# Reshaping a minibinder against the MscS C-terminal domain

The target is a bacterial protein containing the C-terminal domain of the mechanosensitive ion channel MscS, and the sequence used here may cover just one domain of it.

Target sequence: MFIPTSVTIGYDAPWRQVQSLLLLAAERTPGLRKEPKPVVLQASLEDFYVKYTLLVCLERQQSRPFVFHALHANIQDLFNEYGVQIMSPNYVLDPAAPKVVAKKDWFAAPAHPDPPSGSSQQP

The starting design is a helical minibinder of 93 residues, and modelling cannot say with confidence how it sits on the target.

Starting sequence: SERERLFRELVAVFREMLRQQREAVKRHPDEKDLRDAFEDLKLVKNQLQMQRDVGPVITVHRHYIPYFADNPAVSPSIKDLMRRILALAEALN

A model of the two together, with the target as the first chain:
């Protein structure tokens, strides 16, 4: 079974970077199955952010609280490392600058046009 | 175009599969895995329509088809529809 977890990320972060960070966080988390591969879905476009849902399979269902604790820690560490803010679902303040991502930044690290096998949603 | 025709067929088959799975969840409220899969598949269909990305469709169906193969709460019709969705998604890949 796939188990979901979600983050809300502003439009100012490239969505390919956000997907790559979530997949990398899953890759670094012990206790997650490699097959099926983790899946990232852009579940909804909200007023101030995009809701991203990460779907993963556990190696052992009884390990869920410990594995998800580690997964959430890895997500926070990776998003902090790459400077991508995780937003509150109740955020209502617009920034002074437009929240758009220039095409040159669509593949900010660790995202790239040909992502690594096993951590990619690419066919 | 042929690709546009296949995409419309994929969405239509996916919609019917979700309609039948919603009814199966109602008939089998104690089948937690069935309910959880239904929620996942709804998200996958929405993303397919928004981004036309068949990758998640393929990954999720390759997992759930064998996972529910012997589950009596999943009708032969639902299993057939899931296999059709996978075949259509692979043809579009």
């Amino acid at each position: 079974m796939f188990i979901p977890t979600s983050v809300t990320i502003g439009y100012d972060a490239p969505w390919r970077q956000v997907q790559s960070l979530l997949l990398l966080a899953a890759e670094r988390t012990p206790g997650l199955r490699k097959e099926p591969k983790p899946v990232v879905l852009q579940a909804s476009l909200e007023d101030f952010y995009v809701k991203y849902t990460l779907l993963v399979c556990l190696e052992r269902q009884q390990s869920r609280p410990f594995v998800f604790h580690a997964l959430h820690a890895n997500i926070q560490d990776l998003f902090n490392e790459y400077g991508v803010q995780i937003m509150s679902p109740n955020y209502v303040l617009d920034p002074a600058a437009p929240k758009v991502v220039a095409k040159k930044d669509w593949f900010a690290a660790p995202a790239h046009p040909d992502p690594p096998s096993g951590s990619s949603q690419q066919p | 175009s042929e690709r546009e025709r296949l995409f419309r067929e994929l969405v239509a088959v996916f919609r019917e599969m979700l309609r039948q799975q919603r009814e199966a969840v109602k008939r089998h409220p104690d089948e937690k895995d069935l309910r959880d899969a239904f929620e996942d598949l709804k998200l996958v269909k929405n993303q397919l329509q928004m981004q036309r990305d068949v990758g998640p469709v393929i990954t999720v169906h390759r997992h759930y088809i064998p996972y529910f193969a012997d589950n009596p709460a999943v009708s032969p019709s639902i299993k057939d529809l899931m296999r059709r969705i996978l075949a259509l998604a692979e043809a579009l890949n």

All structures and binding outcomes here are computed predictions, with no experiments behind them. Each mutant is made by substitution in the best binder so far, called the template.

## 1. Gln47 to His

The Gln47 to His form of the binder is predicted to grip the target more tightly. His47, in the binder's second helix, lies against target Leu41 and hydrogen bonds to the backbone of target Gln42, both in a strand. There is no reliable earlier pose for comparison, but histidine plausibly suits this spot by offering a flat face for packing and a ring nitrogen for bonding. This mutant becomes the template.

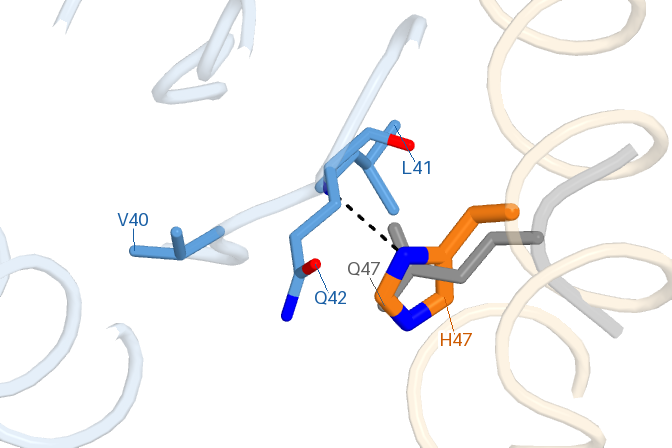
Gln47 to His, with the old side chain in gray, the new one in orange, and target Val40, Leu41 and Gln42 in blue. Only one of the repeated predictions is pictured each time, with dashes for its possible hydrogen bonds; a bond that most other predictions lack is treated as absent in the text.

## 2. Asp40 to Asn

The Asp40 to Asn variant is expected to bind the target far better. Asp40, also in the second helix, only grazes target Phe2, Pro4 and Leu55, whereas Asn40 hydrogen bonds to the backbone of Phe2. The likely advantage is that an amide can donate a hydrogen bond and carries no charge into these greasy surroundings. Nearby, binder His63 gains packing against target Met1, while binder Tyr64 gives up its own bond to the Phe2 backbone. Asn40 is carried forward.

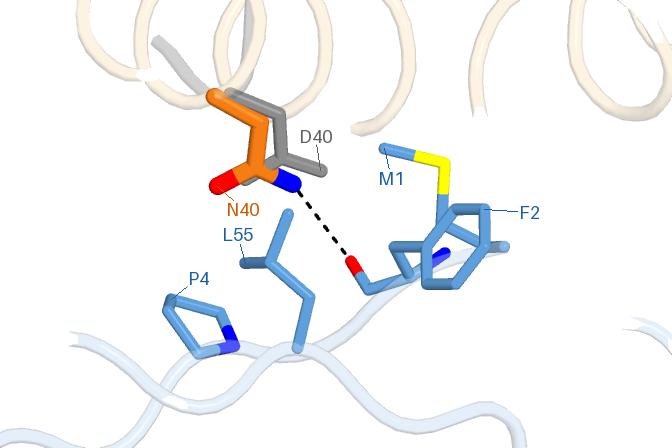
Asp40 to Asn, shown with target Met1, Phe2, Pro4 and Leu55.

## 3. Gln51 to Lys and His63 to Tyr

Predicted binding strength with Gln51 to Lys and His63 to Tyr is higher than for the template. In the second helix, Lys51 still rests against target Gln42 but loses the hydrogen bond that glutamine makes to it. In the third, Tyr63 does what histidine does, bonding to the backbone of target Met1 and nestling among target Met1, Phe2, Pro36 and Cys57. The contacts do not explain the gain, and neither substitution can be credited alone. Both join the template.

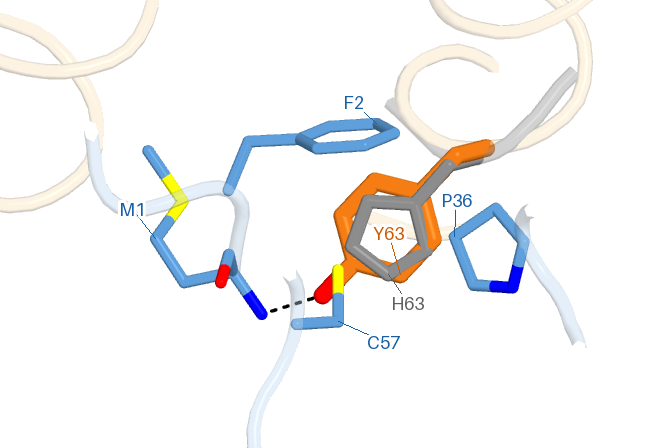
His63 to Tyr, shown with target Met1, Phe2, Pro36 and Cys57.

## 4. Leu43 to Asp and Tyr64 to Trp

With Leu43 to Asp and Tyr64 to Trp, the binder's predicted affinity falls sharply. Leu43, in the second helix, packs against target Thr53. Aspartate instead hydrogen bonds to it and touches target Ala43, whose backbone also gains a bond from binder Asn46. In the third helix, Trp64 keeps tyrosine's contact with target Met1 but loses Phe2. Partly burying a charge, or fitting a larger ring, may cost more than the new bonds repay. The template stays as it is.

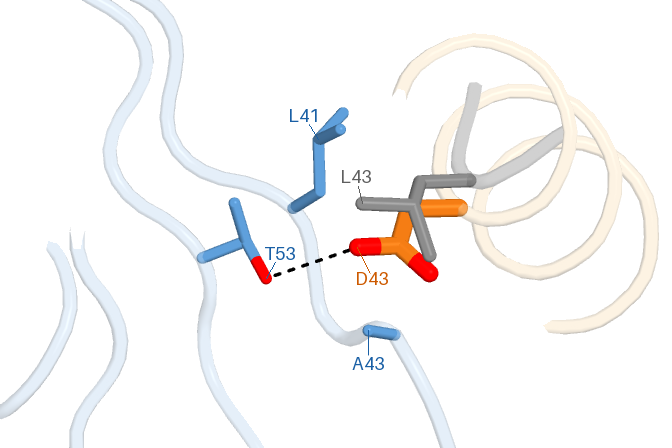
Leu43 to Asp, shown with target Leu41, Ala43 and Thr53.

## 5. Leu43 to Met and His47 to Gln

For Leu43 to Met with His47 to Gln, the predicted outcome is a large loss of affinity. Met43 meets target Thr53 as leucine does, and Gln47 reproduces histidine's contacts with target Leu41 and the Gln42 backbone. The visible loss is binder Lys51's packing against Gln42, which seems too little to explain such a drop. Neither substitution is kept.

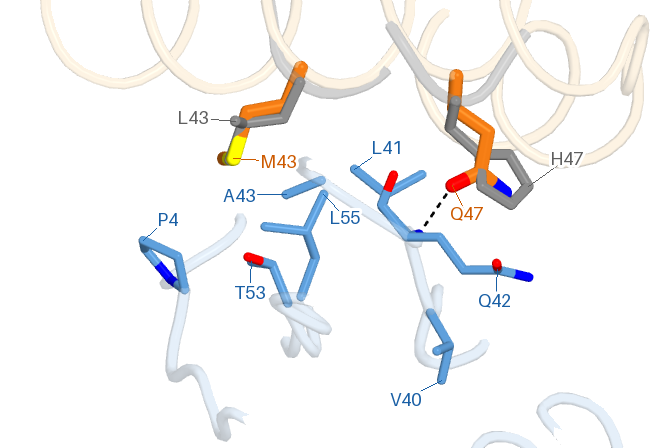
Leu43 to Met and His47 to Gln, with target residues including Leu41, Gln42, Ala43 and Thr53.

## 6. Thr59 to Asp and Tyr63 to Phe

The form carrying Thr59 to Asp and Tyr63 to Phe is modelled to grip the target less tightly. Position 59, in the third helix, trades packing against target Val39 for a salt bridge with target Lys37. Phe63 keeps all of tyrosine's packing partners but, lacking the hydroxyl, makes no bond to the backbone of target Met1. Either lost contact could be responsible, and the salt bridge apparently does not compensate. The pair is dropped.

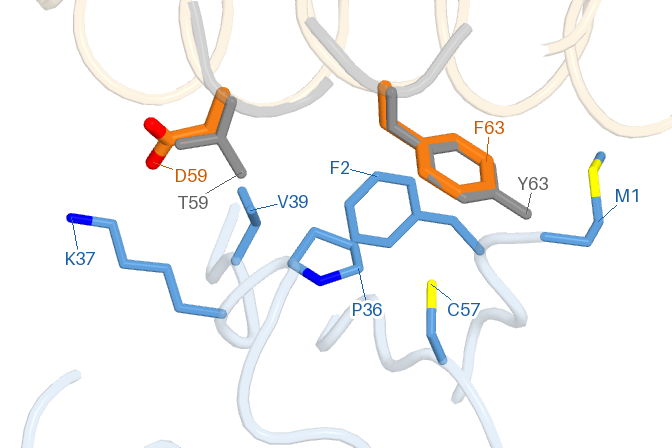
Thr59 to Asp and Tyr63 to Phe, shown with target Met1, Phe2, Pro36, Lys37, Val39 and Cys57.

## 7. Met50 to Ile and His61 to Phe

The variant with Met50 to Ile and His61 to Phe is expected to bind better. Met50, in the second helix, lies over target Gln42, Ala43 and Leu45, while Ile50 covers Gln42, Ser44 and Leu45. Target Ala43 now receives packing from binder Leu43 and a backbone hydrogen bond from binder Asn46. Perhaps the shorter, branched side chain lets the helix settle along the strand. Position 61, in the third helix, has no lasting target contact in either form, though it could contribute indirectly. Both substitutions enter the template.

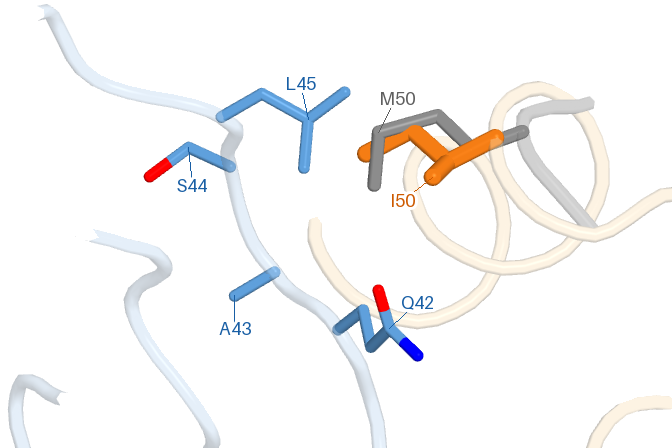
Met50 to Ile, shown with target Gln42, Ala43, Ser44 and Leu45.

## 8. Ile50 to Glu

Computed binding strength for the Ile50 to Glu variant is far lower than for the template. Glutamate gives up isoleucine's packing and merely brushes target Leu45. Binder Leu43 and Asn46 both let go of target Ala43, and binder Lys51 leaves target Trp15, though it gains a hydrogen bond to target Gln42. A carboxylate prefers water, and its poor fit here seems to loosen the neighboring contacts too. Ile50 stays.

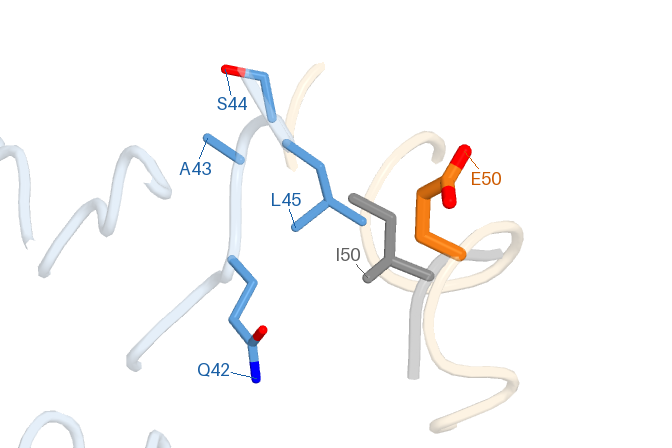
Ile50 to Glu, shown with target Gln42, Ala43, Ser44 and Leu45.

## 9. Asp33 to Met and Asp36 to Tyr

When the binder takes Asp33 to Met and Asp36 to Tyr, its predicted affinity drops steeply. Both positions lie in the second helix near target Met1. Met33 packs against that residue as aspartate does, and Tyr36 turns a glancing touch into fuller contact, while binder Tyr63 loses target Cys57. The contacts give no clear reason for so large a loss, though removing two negative charges may matter. The template is unchanged.

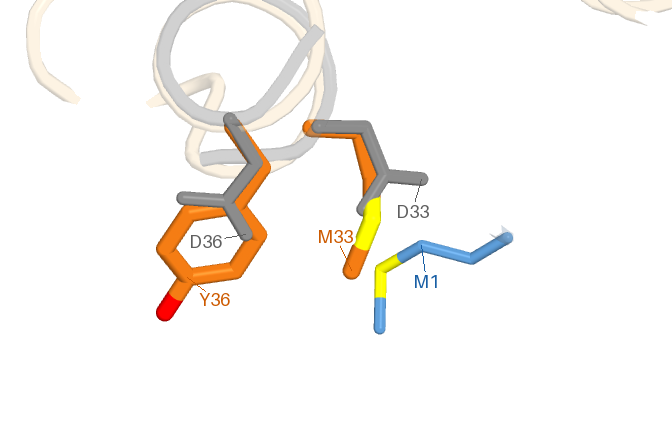
Asp33 to Met and Asp36 to Tyr, shown with target Met1.

## 10. Asp36 to Glu and Ile50 to Arg

The prediction for Asp36 to Glu with Ile50 to Arg is a large loss of affinity. The longer Glu36 packs against target Met1 and forms a salt bridge with target Arg64. Arg50 bonds to the backbone of target Gln42 and Ala43 but retains only Leu45 as a packing partner. As with Glu50, binder Leu43 and Asn46 lose target Ala43, and binder Lys51 loses target Trp15. That repeated pattern points toward position 50, without clearing Glu36. Neither is kept.

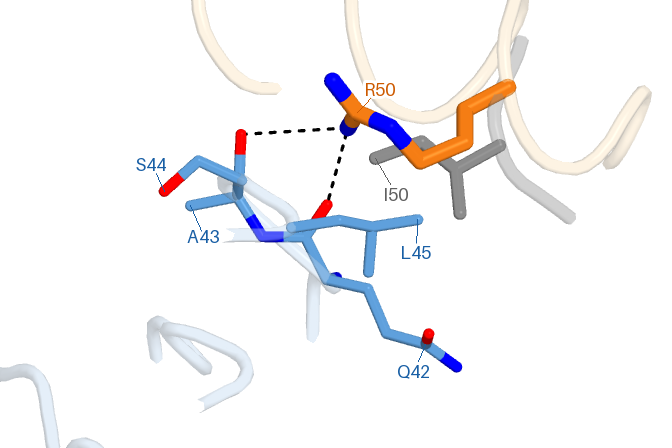
Ile50 to Arg, shown with target Gln42, Ala43, Ser44 and Leu45.

## 11. Lys51 to Met and Tyr63 to His

The form with Lys51 to Met and Tyr63 to His is predicted to grip about as tightly as the template. Met51 lies against target Trp15 and Gln42 just as lysine does, suggesting that the long chain matters more than its charge. His63 preserves the bond to the backbone of target Met1 and the contacts with target Phe2, Pro36 and Cys57, losing only the packing against Met1. The two effects could also offset each other. The template keeps Lys51 and Tyr63.

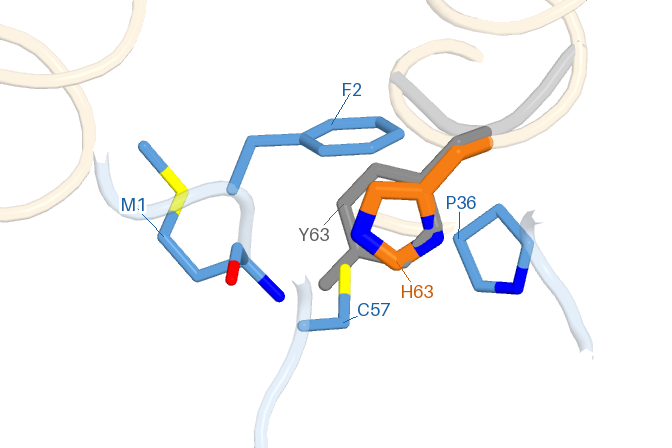
Tyr63 to His, shown with target Met1, Phe2, Pro36 and Cys57.

## 12. Ala37 to Arg

The Ala37 to Arg variant is expected to bind far worse. Ala37, in the second helix, hardly reaches target Met1. Arginine packs against it, but binder Tyr64 and Tyr67 both lose their hold on Met1, and binder Leu43 loses target Ala43. The bulky, charged newcomer seems to crowd out better partners. Ala37 remains.

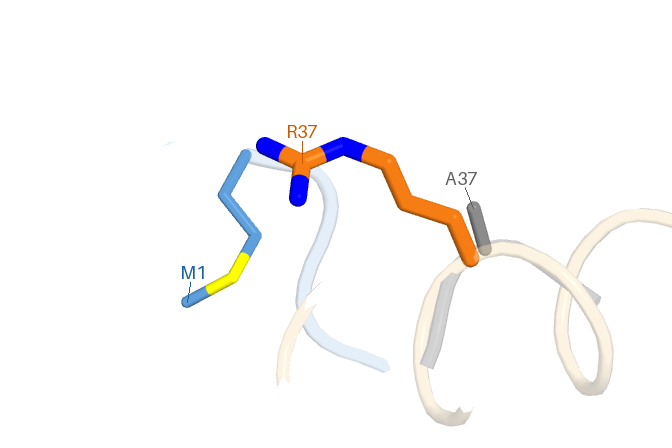
Ala37 to Arg, shown with target Met1.

## 13. Asp36 to Leu and Thr59 to Arg

Modelled binding strength with Asp36 to Leu and Thr59 to Arg is roughly level with the template. Leu36 reaches further than aspartate, packing against target Met1 and Pro4. Arg59 exchanges threonine's contacts with target Lys37 and Val39 for a bond to the backbone of target Pro38, while binder Val60 picks up Val39. These positions may be tolerant, or gains and losses may cancel. The pair is not carried forward.

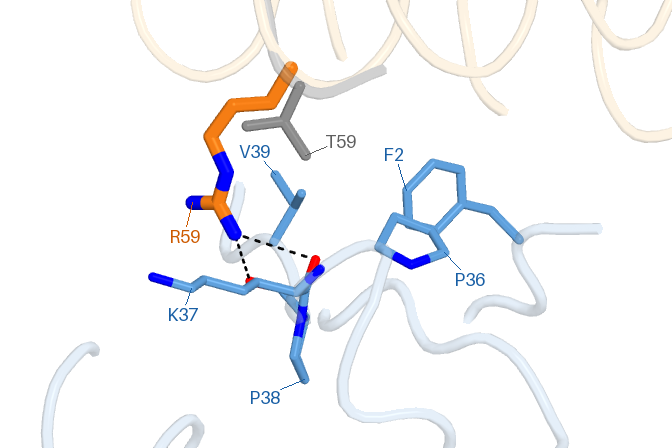
Thr59 to Arg, shown with target Phe2, Pro36, Lys37, Pro38 and Val39.

## 14. His47 to Gln

With His47 to Gln as the only substitution, predicted affinity falls a long way. Glutamine retains the contacts with target Leu41 and Gln42 and even adds a bond to the backbone of target Val40. Yet binder Val44, Asn46 and Ile50 lose target Leu41, Ala43 and Ser44, respectively. Histidine may hold the helix in a position that suits its neighbors. This substitution could also account for the loss in mutant 5, leaving the effect of Met43 unresolved. His47 stays.

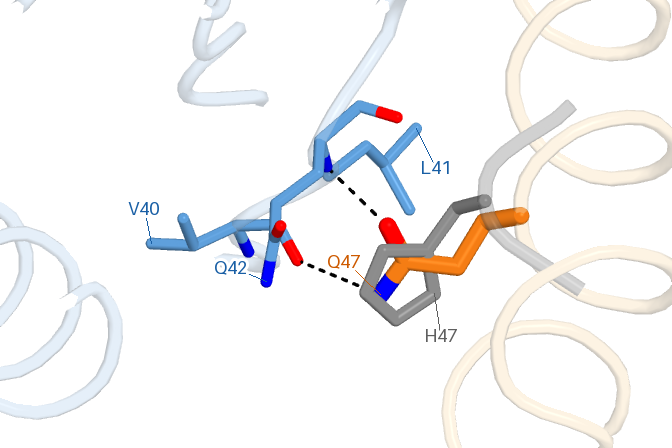
His47 to Gln, shown with target Val40, Leu41 and Gln42.

## 15. Asn46 to Ile

For Asn46 to Ile, the predicted outcome is a loss of affinity. Asn46, in the second helix, hydrogen bonds to the backbone of target Ala43. Isoleucine can only lean against that residue, and binder Ile50 also slips off target Ser44. An exposed stretch of backbone is probably better served by a polar partner than by a hydrocarbon. The template retains Asn46.

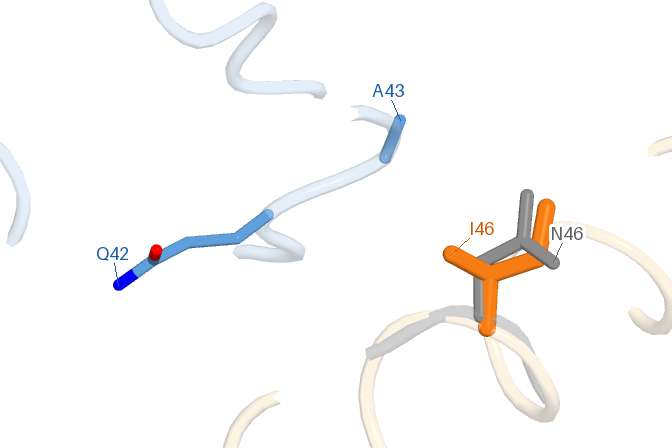
Asn46 to Ile, shown with target Gln42 and Ala43.

## 16. Ile50 to Asp

The Ile50 to Asp form is predicted to grip the target much less tightly. Where isoleucine covers target Gln42, Ser44 and Leu45, the short, charged aspartate makes no consistent contact. The knock-on changes match those of Glu50: binder Leu43 and Asn46 lose target Ala43, and binder Lys51 loses target Trp15 while bonding to Gln42. This part of the interface appears to depend on a nonpolar residue at position 50, and isoleucine is retained.

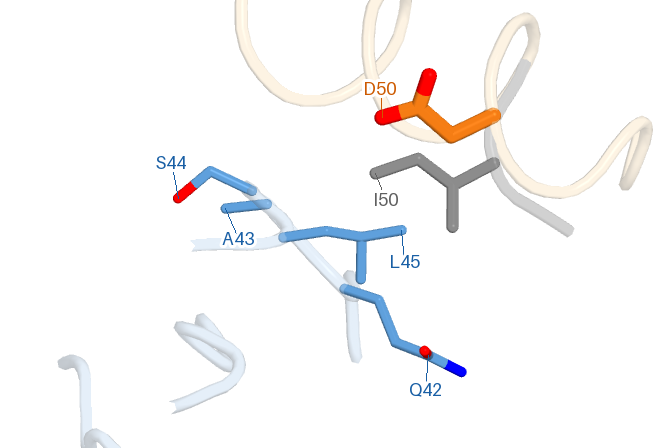
Ile50 to Asp, shown with target Gln42, Ala43, Ser44 and Leu45.

## 17. His47 to Tyr

The His47 to Tyr variant is expected to bind much worse. Tyrosine still lies against target Leu41 but loses the bond to the Gln42 backbone. Binder Leu43, Val44 and Ile50 also lose target Ala43, Leu41 and Ser44, respectively. Since glutamine keeps the bond and tyrosine keeps a ring, yet both fare poorly, the site seems to need histidine's combination of compact ring and well-placed nitrogen. The template is unchanged.

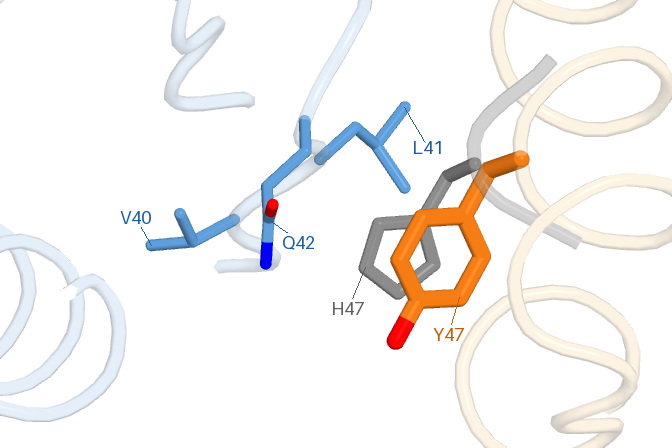
His47 to Tyr, shown with target Val40, Leu41 and Gln42.

## 18. Ala37 to Ser

Predicted binding strength for the Ala37 to Ser variant is about level with the template. Serine, like alanine, only skims target Met1. Set beside the arginine result, this suggests that the position accepts some polarity as long as the side chain stays small. The template keeps alanine.

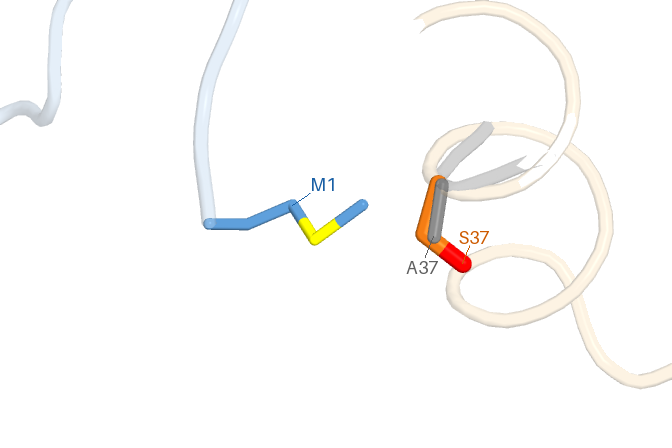
Ala37 to Ser, shown with target Met1.

## The final design

The best design overall is mutant 7, which carries Asp40 to Asn, Gln47 to His, Met50 to Ile, Gln51 to Lys, His61 to Phe and His63 to Tyr. It is predicted to bind far better than the starting design, and its interface is modelled with confidence.

Final sequence: SERERLFRELVAVFREMLRQQREAVKRHPDEKDLRDAFENLKLVKNHLQIKRDVGPVITVFRYYIPYFADNPAVSPSIKDLMRRILALAEALN

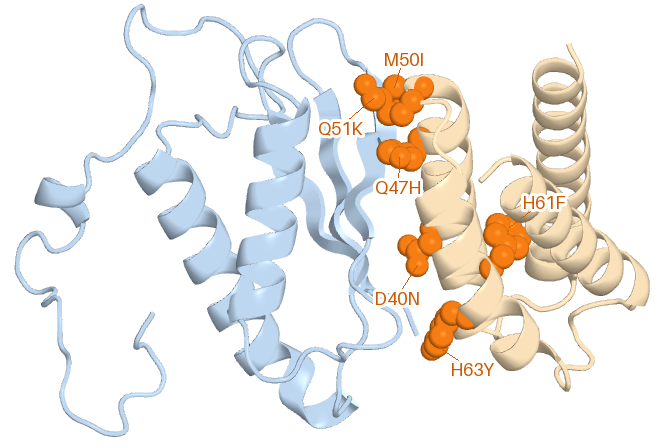
The whole final complex, with the target in pale blue, the binder in pale orange, and side chains that differ from the start as orange spheres.

## What this target wants from a binder

The predictions favor a helix laid along the target strand from Leu41 to Leu45, combining packing with hydrogen bonds to the backbone. On the binder, that means histidine at 47, a hydrogen-bonding side chain such as asparagine at 46, and a nonpolar one such as isoleucine at 50. Binder Leu43 and Val44 add packing, and a long side chain at 51 reaches target Trp15.

At the target's N-terminus, the predictions favor a neutral amide at binder position 40, bonded to the backbone of target Phe2. They also appear to prefer a ring at 63 that can bond to the backbone of target Met1, as tyrosine and histidine do. A small residue at binder position 37 seems to leave room for Tyr64 and Tyr67 to cover that methionine.

The clearest things to avoid are charge at 40 or 50, a bulky charged residue at 37, a purely greasy one at 46, and glutamine or tyrosine at 47. Several mutants gain a hydrogen bond or salt bridge and still lose predicted affinity, so a new contact is best judged together with what happens to the contacts around it.